The target is a PqqD-family chaperone from lasso peptide biosynthesis in Streptomyces, possibly one domain of a longer protein. Proteins of this family typically bind the leader segment of a precursor peptide and present it to modifying enzymes.

Target sequence: MRLAQSVSTLDTDDGTVLLHERDGKFYQLNATGSEVLSRLLAGERLPDVVSGIAERSGAVRETVHRDVTALIDRLRGAGLVAP

The binder is a nanobody, a single antibody domain that reaches its target mainly through three loops, CDR1, CDR2 and CDR3.

Starting binder sequence: QVQLVESGGGLVQAGDSLRLSCAASGRISSDDLAGWFRQALGKEREFVAVIILSGGKTYYTDSVKGRFTISRDNAKNTVYLQMNSLKPEDTAVYYCARLTFHPSSYLTLGELETYWGQGTQVTVSS

A model of the two together, with the target as the first chain:
Amino acid sequence: MRLAQSVSTLDTDDGTVLLHERDGKFYQLNATGSEVLSRLLAGERLPDVVSGIAERSGAVRETVHRDVTALIDRLRGAGLVAP
Amino acid sequence: QVQLVESGGGLVQAGDSLRLSCAASGRISSDDLAGWFRQALGKEREFVAVIILSGGKTYYTDSVKGRFTISRDNAKNTVYLQMNSLKPEDTAVYYCARLTFHPSSYLTLGELETYWGQGTQVTVSS
Repeated sequence: MRLAQSVSTLDTDDGTVLLHERDGKFYQLNATGSEVLSRLLAGERLPDVVSGIAERSGAVRETVHRDVTALIDRLRGAGLVAP
Repeated sequence: QVQLVESGGGLVQAGDSLRLSCAASGRISSDDLAGWFRQALGKEREFVAVIILSGGKTYYTDSVKGRFTISRDNAKNTVYLQMNSLKPEDTAVYYCARLTFHPSSYLTLGELETYWGQGTQVTVSS
């Protein structure tokens, strides 16, 4: 997974802001969403990202997997990432 | 309700400097972003610069890096764009923008709500 063309990220104290430079739309992720995005962009596999989040948060792995998958779908739908 | 008023545009020669101002009336939050966009005739509006009002972090489009500087005065509710070494390709209507964060939740992607000014013309002749 990679950022789409003309997408930039800005680090904030509370997470990440994504800028789609051509349409001027800005999006926000909190700290957990920012971590998911960063690890997937670094080439980590989805199961490893899910396991890391679930272990640290104490959440049920299946719930984390569903929520991470939904986040990925939203990022793709907004044109922010590419396969 | 926020109203944004840009000022400082004009006609200048290549190599000149201009300083744009954007005064906001209404509520301001330290977590908000403020920025500048521009639209040249016949083109889509494009991003120029943004500043995070709480910490002052900035980001610029590549074509203006080193020439433009965004800044803010939170007490005056005002954001500035210092434009140096202006080029004819910088000619555009410049729009001030204010972007408001929504409350974040776990693993949610939120689109920021954007408020636009009416624009100020910058024209750079060769």

Residues are numbered sequentially along each chain as shown, not by an antibody scheme. The site on the target combines a strand edge (K25, F26, Y27, Q28, L29), the turn at N30, and helix faces that include T32, V36, D67, V68, L71, R74 and L75. It is largely greasy, with polar and charged groups around it. In the starting model, the binder's CDR3 runs alongside the strand, with backbone H-bonds from G110 to Q28 and from L112 to F26. Binder residues F37, F47, V50 and L99 gather around the target's F26, while K57 and Y59 in CDR2 make polar contacts with D11, S8 and E21.

Everything here, structures and outcomes alike, is a model's prediction and not a laboratory result.

What happens when L33, a greasy residue in CDR1, becomes the smaller, more polar threonine, L33T? The swap is predicted to be damaging. L33 rests against the target's F26, whereas the model finds no settled placement for T33. The likely reason is that threonine offers less greasy surface to an aromatic neighbor. The starting design remains the best design so far.

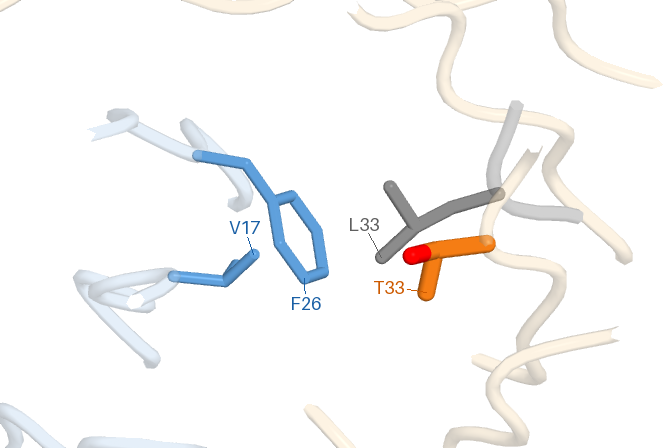
Close-up of L33T with target residues V17 and F26; the old side chain is gray, the new one orange and the target's residues blue. These views use one predicted model apiece and draw its polar contacts as dashes; a bond that most other predictions lack is treated as absent in the text.

The next round turns to CDR3. Can L109 give up its bulk for a small hydroxyl side chain, L109S? This swap, too, is predicted to be damaging. L109 touches the target's Y27, L29, R74, L75 and L80, a mostly greasy group spanning strand and helix. S109 has no reliably modelled position there, and serine is probably too small and polar to replace those contacts. The starting design stays in place.

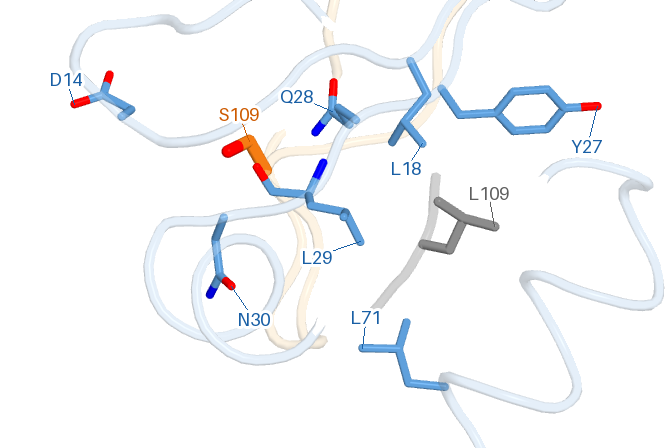
Close-up of L109S, laid onto the earlier design's pose, with target residues including Y27, L29 and L71.

Suppose the same leucine is exchanged for a larger, aromatic side chain instead, L109F. Does the site have room? The swap is predicted to be strongly advantageous. F109 keeps all five of leucine's neighbors on the target and adds L71, and its backbone now H-bonds to R74. The gain probably comes from the broader greasy surface, although small contact changes elsewhere may contribute. L109F is carried forward as the best design so far.

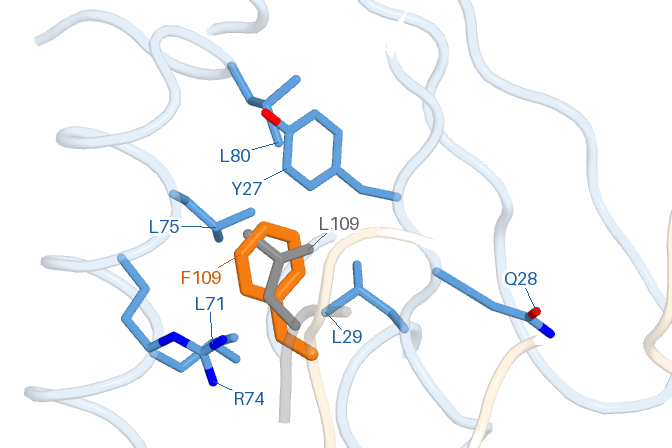
Close-up of L109F with target residues Y27, L29, L71, R74, L75 and L80.

Leucine and isoleucine have the same atoms, branched differently. Does that matter at CDR3 position 107, in L107I? It does: the swap is predicted to be strongly damaging. L107 sits against the target's T32, D67, V68 and L71; I107 keeps all of these but V68. Elsewhere, the backbone H-bond from Y106 to T32 disappears. The altered branching probably fits this helical surface less well. The swap is dropped, and the L109F design stands.

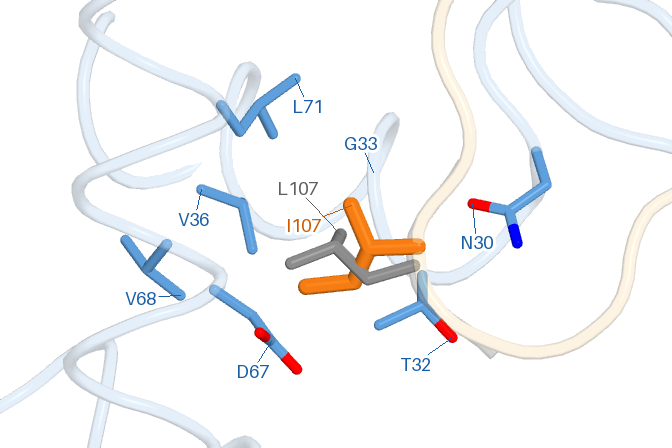
Close-up of L107I with target residues T32, D67, V68 and L71.

How does the interface respond if F101, a large aromatic residue in CDR3, becomes a small polar asparagine, F101N? The prediction is strongly damaging. F101 lies against the target's Q28, L29 and N30, while N101 is given no dependable placement. Although two of those neighbors are polar, asparagine probably cannot make up for the lost aromatic surface. The best design so far is unchanged.

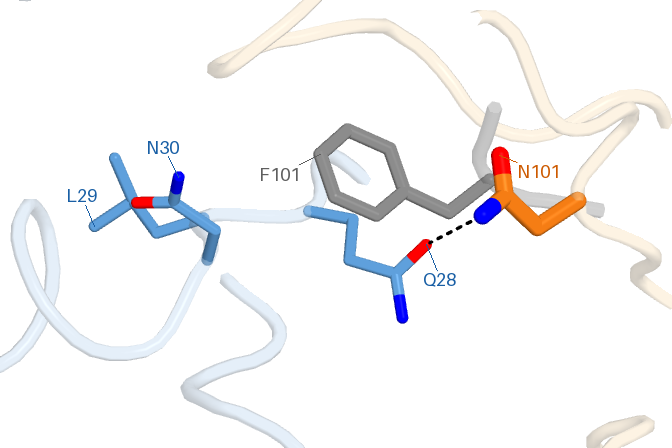
Close-up of F101N with target residues Q28, L29 and N30.

Next comes a subtle trim in CDR3: T108S removes one methyl group and keeps the hydroxyl. Is so small a change felt? The swap is predicted to be advantageous, a plain gain rather than a large one. Yet S108 has the same recorded contacts as T108: it touches the target's N30 and makes backbone H-bonds to it. Elsewhere, K57 gains an H-bond to the backbone of D11, and Y59 loses its contact with L10. These contacts do not clearly account for the gain. T108S joins L109F in the best design so far.

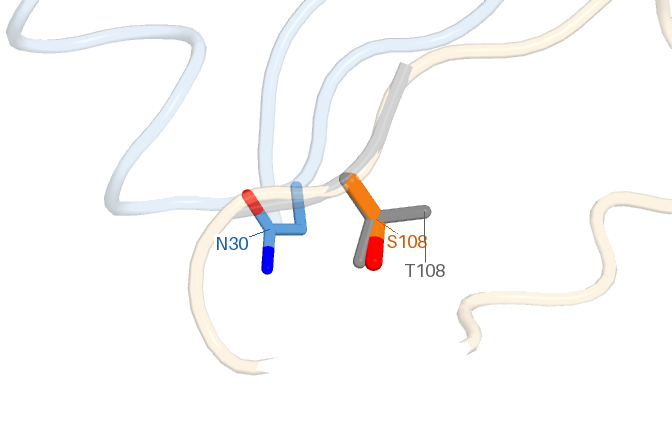
Close-up of T108S with target residue N30.

If asparagine is a poor stand-in for F101, what about a side chain that is greasy but not aromatic, F101L? This swap is also predicted to be strongly damaging. L101 retains contact with the target's Q28 but loses L29 and N30. Further away, Y106 loses its backbone H-bonds to N30 and T32, and K57 loses its H-bond to the backbone of D11. Leucine is probably too small to cover what the phenyl ring covers. The design with both carried swaps remains the reference.

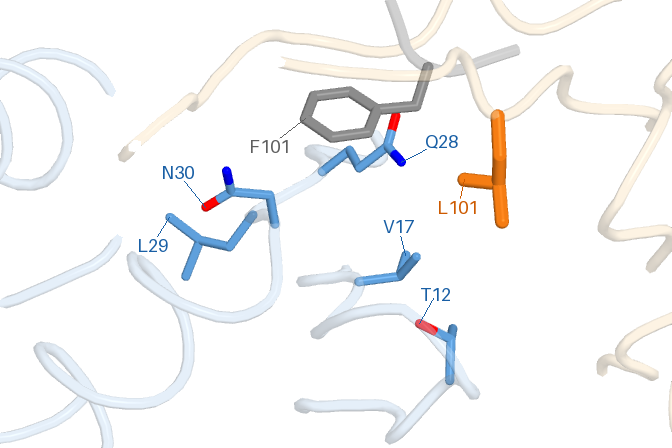
Close-up of F101L with target residues including Q28, L29 and N30.

Glycine has no side chain. Can CDR3 accept a branched, greasy one at position 110, in G110V? The swap is predicted to be damaging. The backbone-to-backbone H-bond with the target's Q28 survives, so its loss is not the explanation. Nearby, however, E111 loses contact with K25, and L112 loses contact with Y27. The added bulk may disturb how this stretch of CDR3 lies along the strand. G110 is kept.

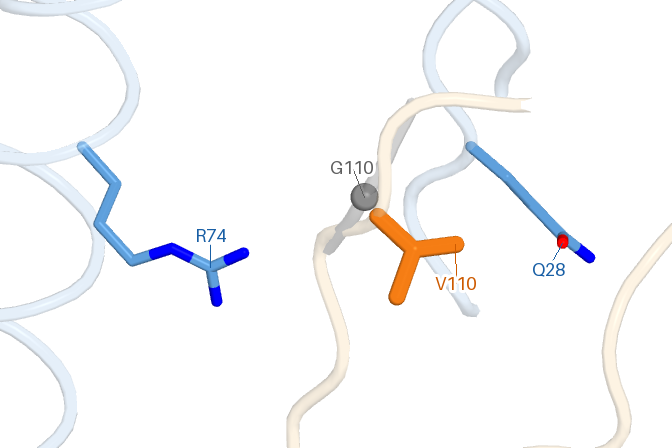
Close-up of G110V with target residues Q28 and R74.

Would a negative charge help at position 108, where S108D replaces a small neutral side chain? The prediction is damaging. D108 keeps the contact with the target's N30 and the backbone H-bonds to it, and F109 even gains contact with A78. The contacts therefore do not show why the design fares worse; a cost for placing charge here is possible but unproven. S108 stays.

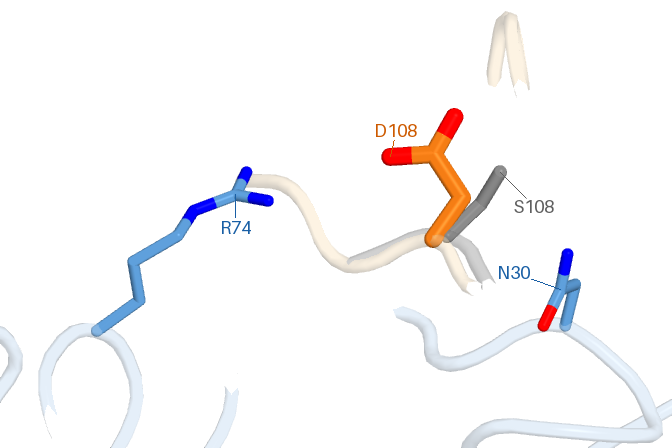
Close-up of S108D with target residues N30 and R74.

The same position can also be tested for size. What does S108Y do, with its large aromatic ring? It is predicted to be damaging as well. Y108 keeps its links to the target's N30 and adds contact with Q28, but K57 loses its H-bond to the backbone of D11, and Y59 loses its H-bond to E21. Accommodating the bulky ring probably costs contacts elsewhere. The best design so far still carries S108.

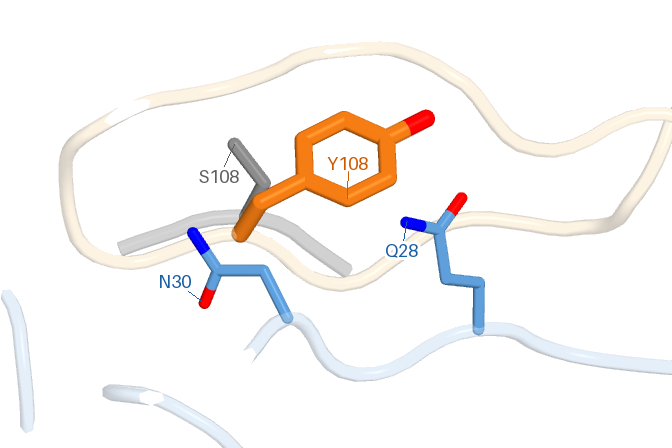
Close-up of S108Y with target residues Q28 and N30.

Back in CDR1, can position 33 stay greasy but change its branching, L33I? The swap is predicted to be damaging. L33 now touches both V17 and F26 of the target; I33 keeps V17 but loses F26. Since the greasy character is preserved, the shape of the side chain probably matters. L33 remains.

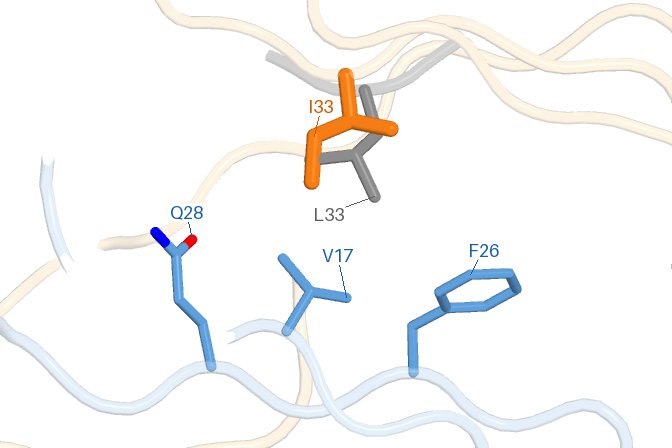
Close-up of L33I with target residues V17 and F26.

The target has basic residues, K25 and R74, near the end of CDR3. Could an acidic side chain at position 109 exploit them, F109E? The swap is predicted to be strongly damaging. E109 does form a salt bridge with K25, but of F109's neighbors it keeps only Y27, losing L29, L71, R74, L75 and L80. The modelled binder also settles differently on the target, and Y106 loses its H-bond to D67. One salt bridge probably cannot repay that much lost greasy contact. F109 is retained.

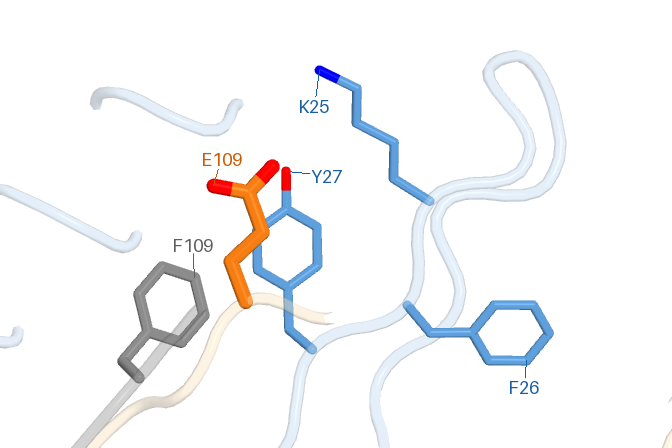
Close-up of F109E, the old binder laid onto the new pose, with target residues K25, F26 and Y27.

Does position 107 have space for a large aromatic ring carrying a hydroxyl, L107Y? The swap is predicted to be strongly damaging. Y107 reaches further, adding V36 and I53 of the target while keeping T32, D67 and V68, but it loses L71. Beside it, Y106 gives up its H-bond to D67 and its backbone H-bonds to N30 and T32. The larger side chain probably displaces its neighbor. L107 stays.

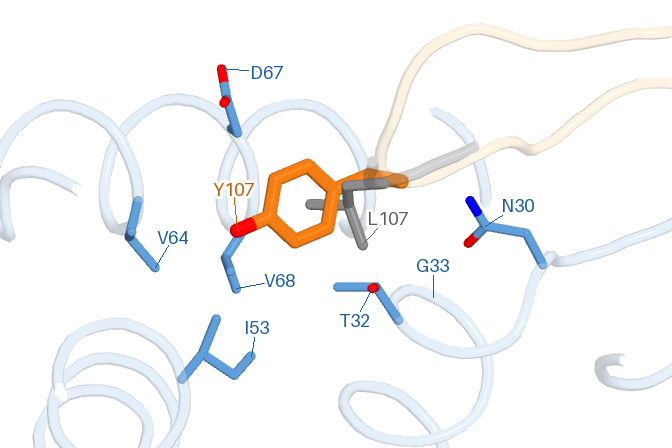
Close-up of L107Y with target residues including T32, I53, D67 and V68.

How much can depend on a slightly shorter greasy side chain at the end of the CDR3 contact stretch, L112V? A good deal: the swap is predicted to be strongly damaging. V112 nevertheless keeps the backbone-to-backbone H-bond with the target's F26 and the contacts with F26, Y27 and Q28. The only recorded loss is S108's side-chain contact with N30, which seems too little to explain so large an effect. L112 is kept.

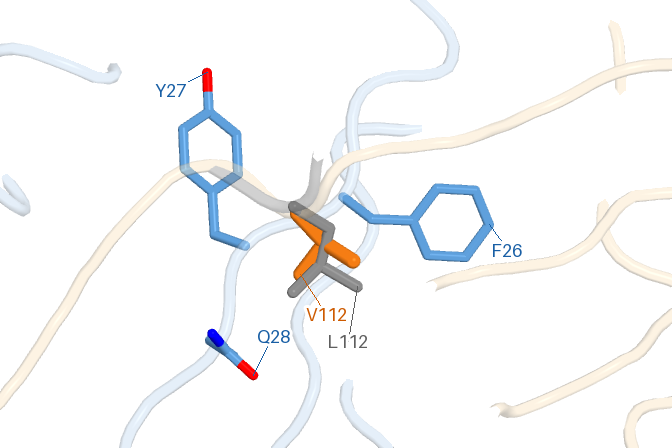
Close-up of L112V with target residues F26, Y27 and Q28.

If valine does not suit position 110, might a polar side chain, G110N? The swap is predicted to be strongly damaging. N110 preserves the backbone-to-backbone H-bond with the target's Q28 but adds no contact of its own, and S108 loses its side-chain contact with N30. As with valine, having any side chain here may be the difficulty. The glycine stays.

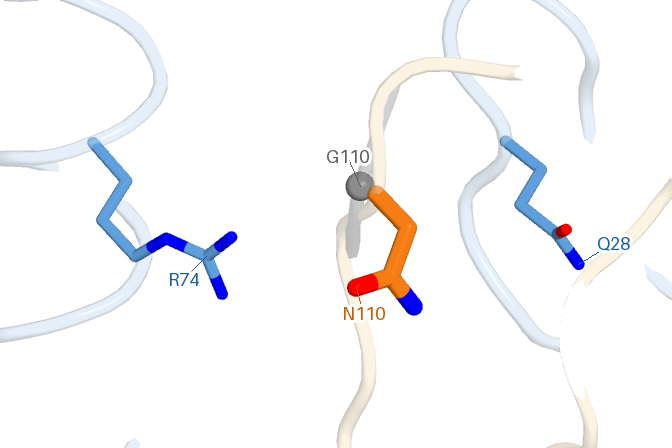
Close-up of G110N with target residues Q28 and R74.

What does a single added hydroxyl do at position 109, in F109Y? The swap is predicted to be strongly damaging. Y109 still touches the target's Y27, L29, L71, R74 and L75, but it loses L80 and the backbone H-bond to R74. The ring is still there, so the polar hydroxyl is probably unwelcome in this greasy setting. F109 remains.

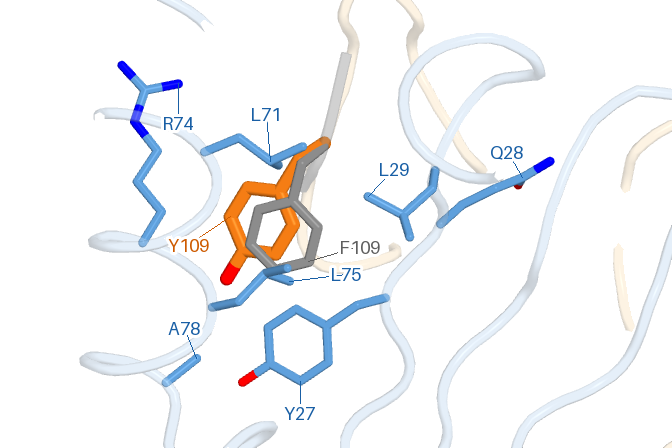
Close-up of F109Y with target residues including Y27, L29, L71, R74 and L75.

Finally, how much does the side chain of Y106 contribute, if Y106G removes it altogether? The swap is predicted to be damaging. Y106 touches and H-bonds to the target's D67, while its backbone H-bonds to N30 and T32. G106 retains only a marginal contact with N30, and S105 loses its own backbone H-bond there. Glycine lacks the ring and hydroxyl, and its flexibility may also loosen the loop. Y106 is kept.

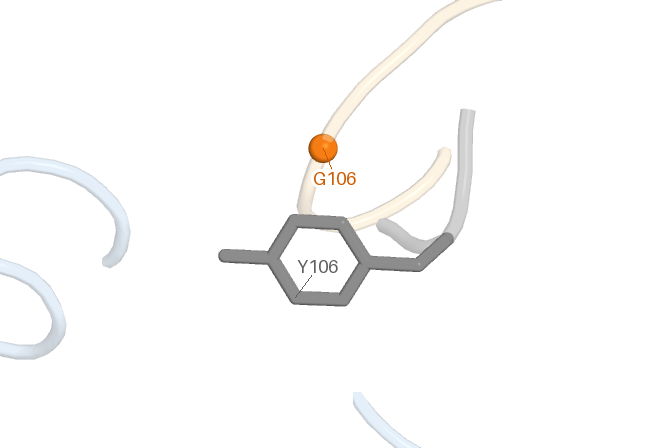
Close-up of Y106G, the old binder laid onto the new pose; no target residue is close enough to be drawn.

The overall best design is therefore the starting nanobody with two CDR3 swaps, L109F and T108S. It is predicted to be far better than the start.

Final binder sequence: QVQLVESGGGLVQAGDSLRLSCAASGRISSDDLAGWFRQALGKEREFVAVIILSGGKTYYTDSVKGRFTISRDNAKNTVYLQMNSLKPEDTAVYYCARLTFHPSSYLSFGELETYWGQGTQVTVSS

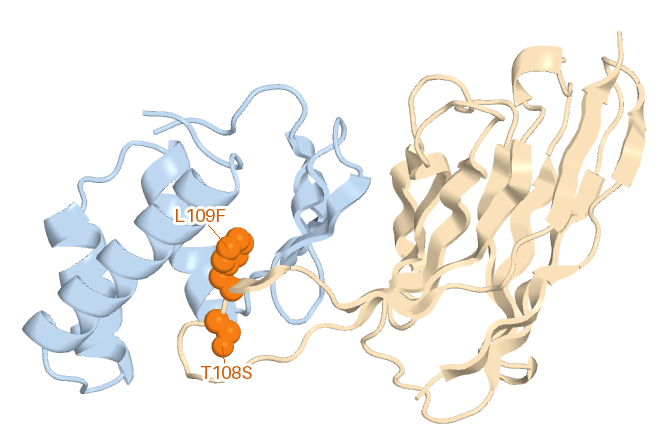
The whole final complex, with the target pale blue, the binder pale orange and the side chains that differ from the start shown as orange spheres.

What, then, does this target want from a binder? The predictions favor a CDR3 that follows the strand from F26 to N30 while placing greasy side chains against the neighboring helix. Position 109 carries much of the interface and favors phenylalanine: leucine is predicted to be weaker, and serine, glutamate and tyrosine all fare worse than the residue they replace. Position 101 also favors phenylalanine, over both leucine and asparagine.

Shape matters at the leucines. Positions 33, 107 and 112 all favor leucine over the alternatives tried, including close greasy relatives, though at 112 the contacts do not reveal why. At 106, tyrosine is favored over glycine, the only alternative tested, so its ring and hydroxyl cannot be judged separately.

Position 108 favors a small, neutral serine, with threonine, aspartate and tyrosine all predicted to be less suitable, while position 110 favors glycine over valine or asparagine. The things to avoid are polar or charged groups at 109, bulk or charge at 108, and the side chains tried at 110. An extra contact, or even a new salt bridge, is not enough if it costs the greasy contacts around it.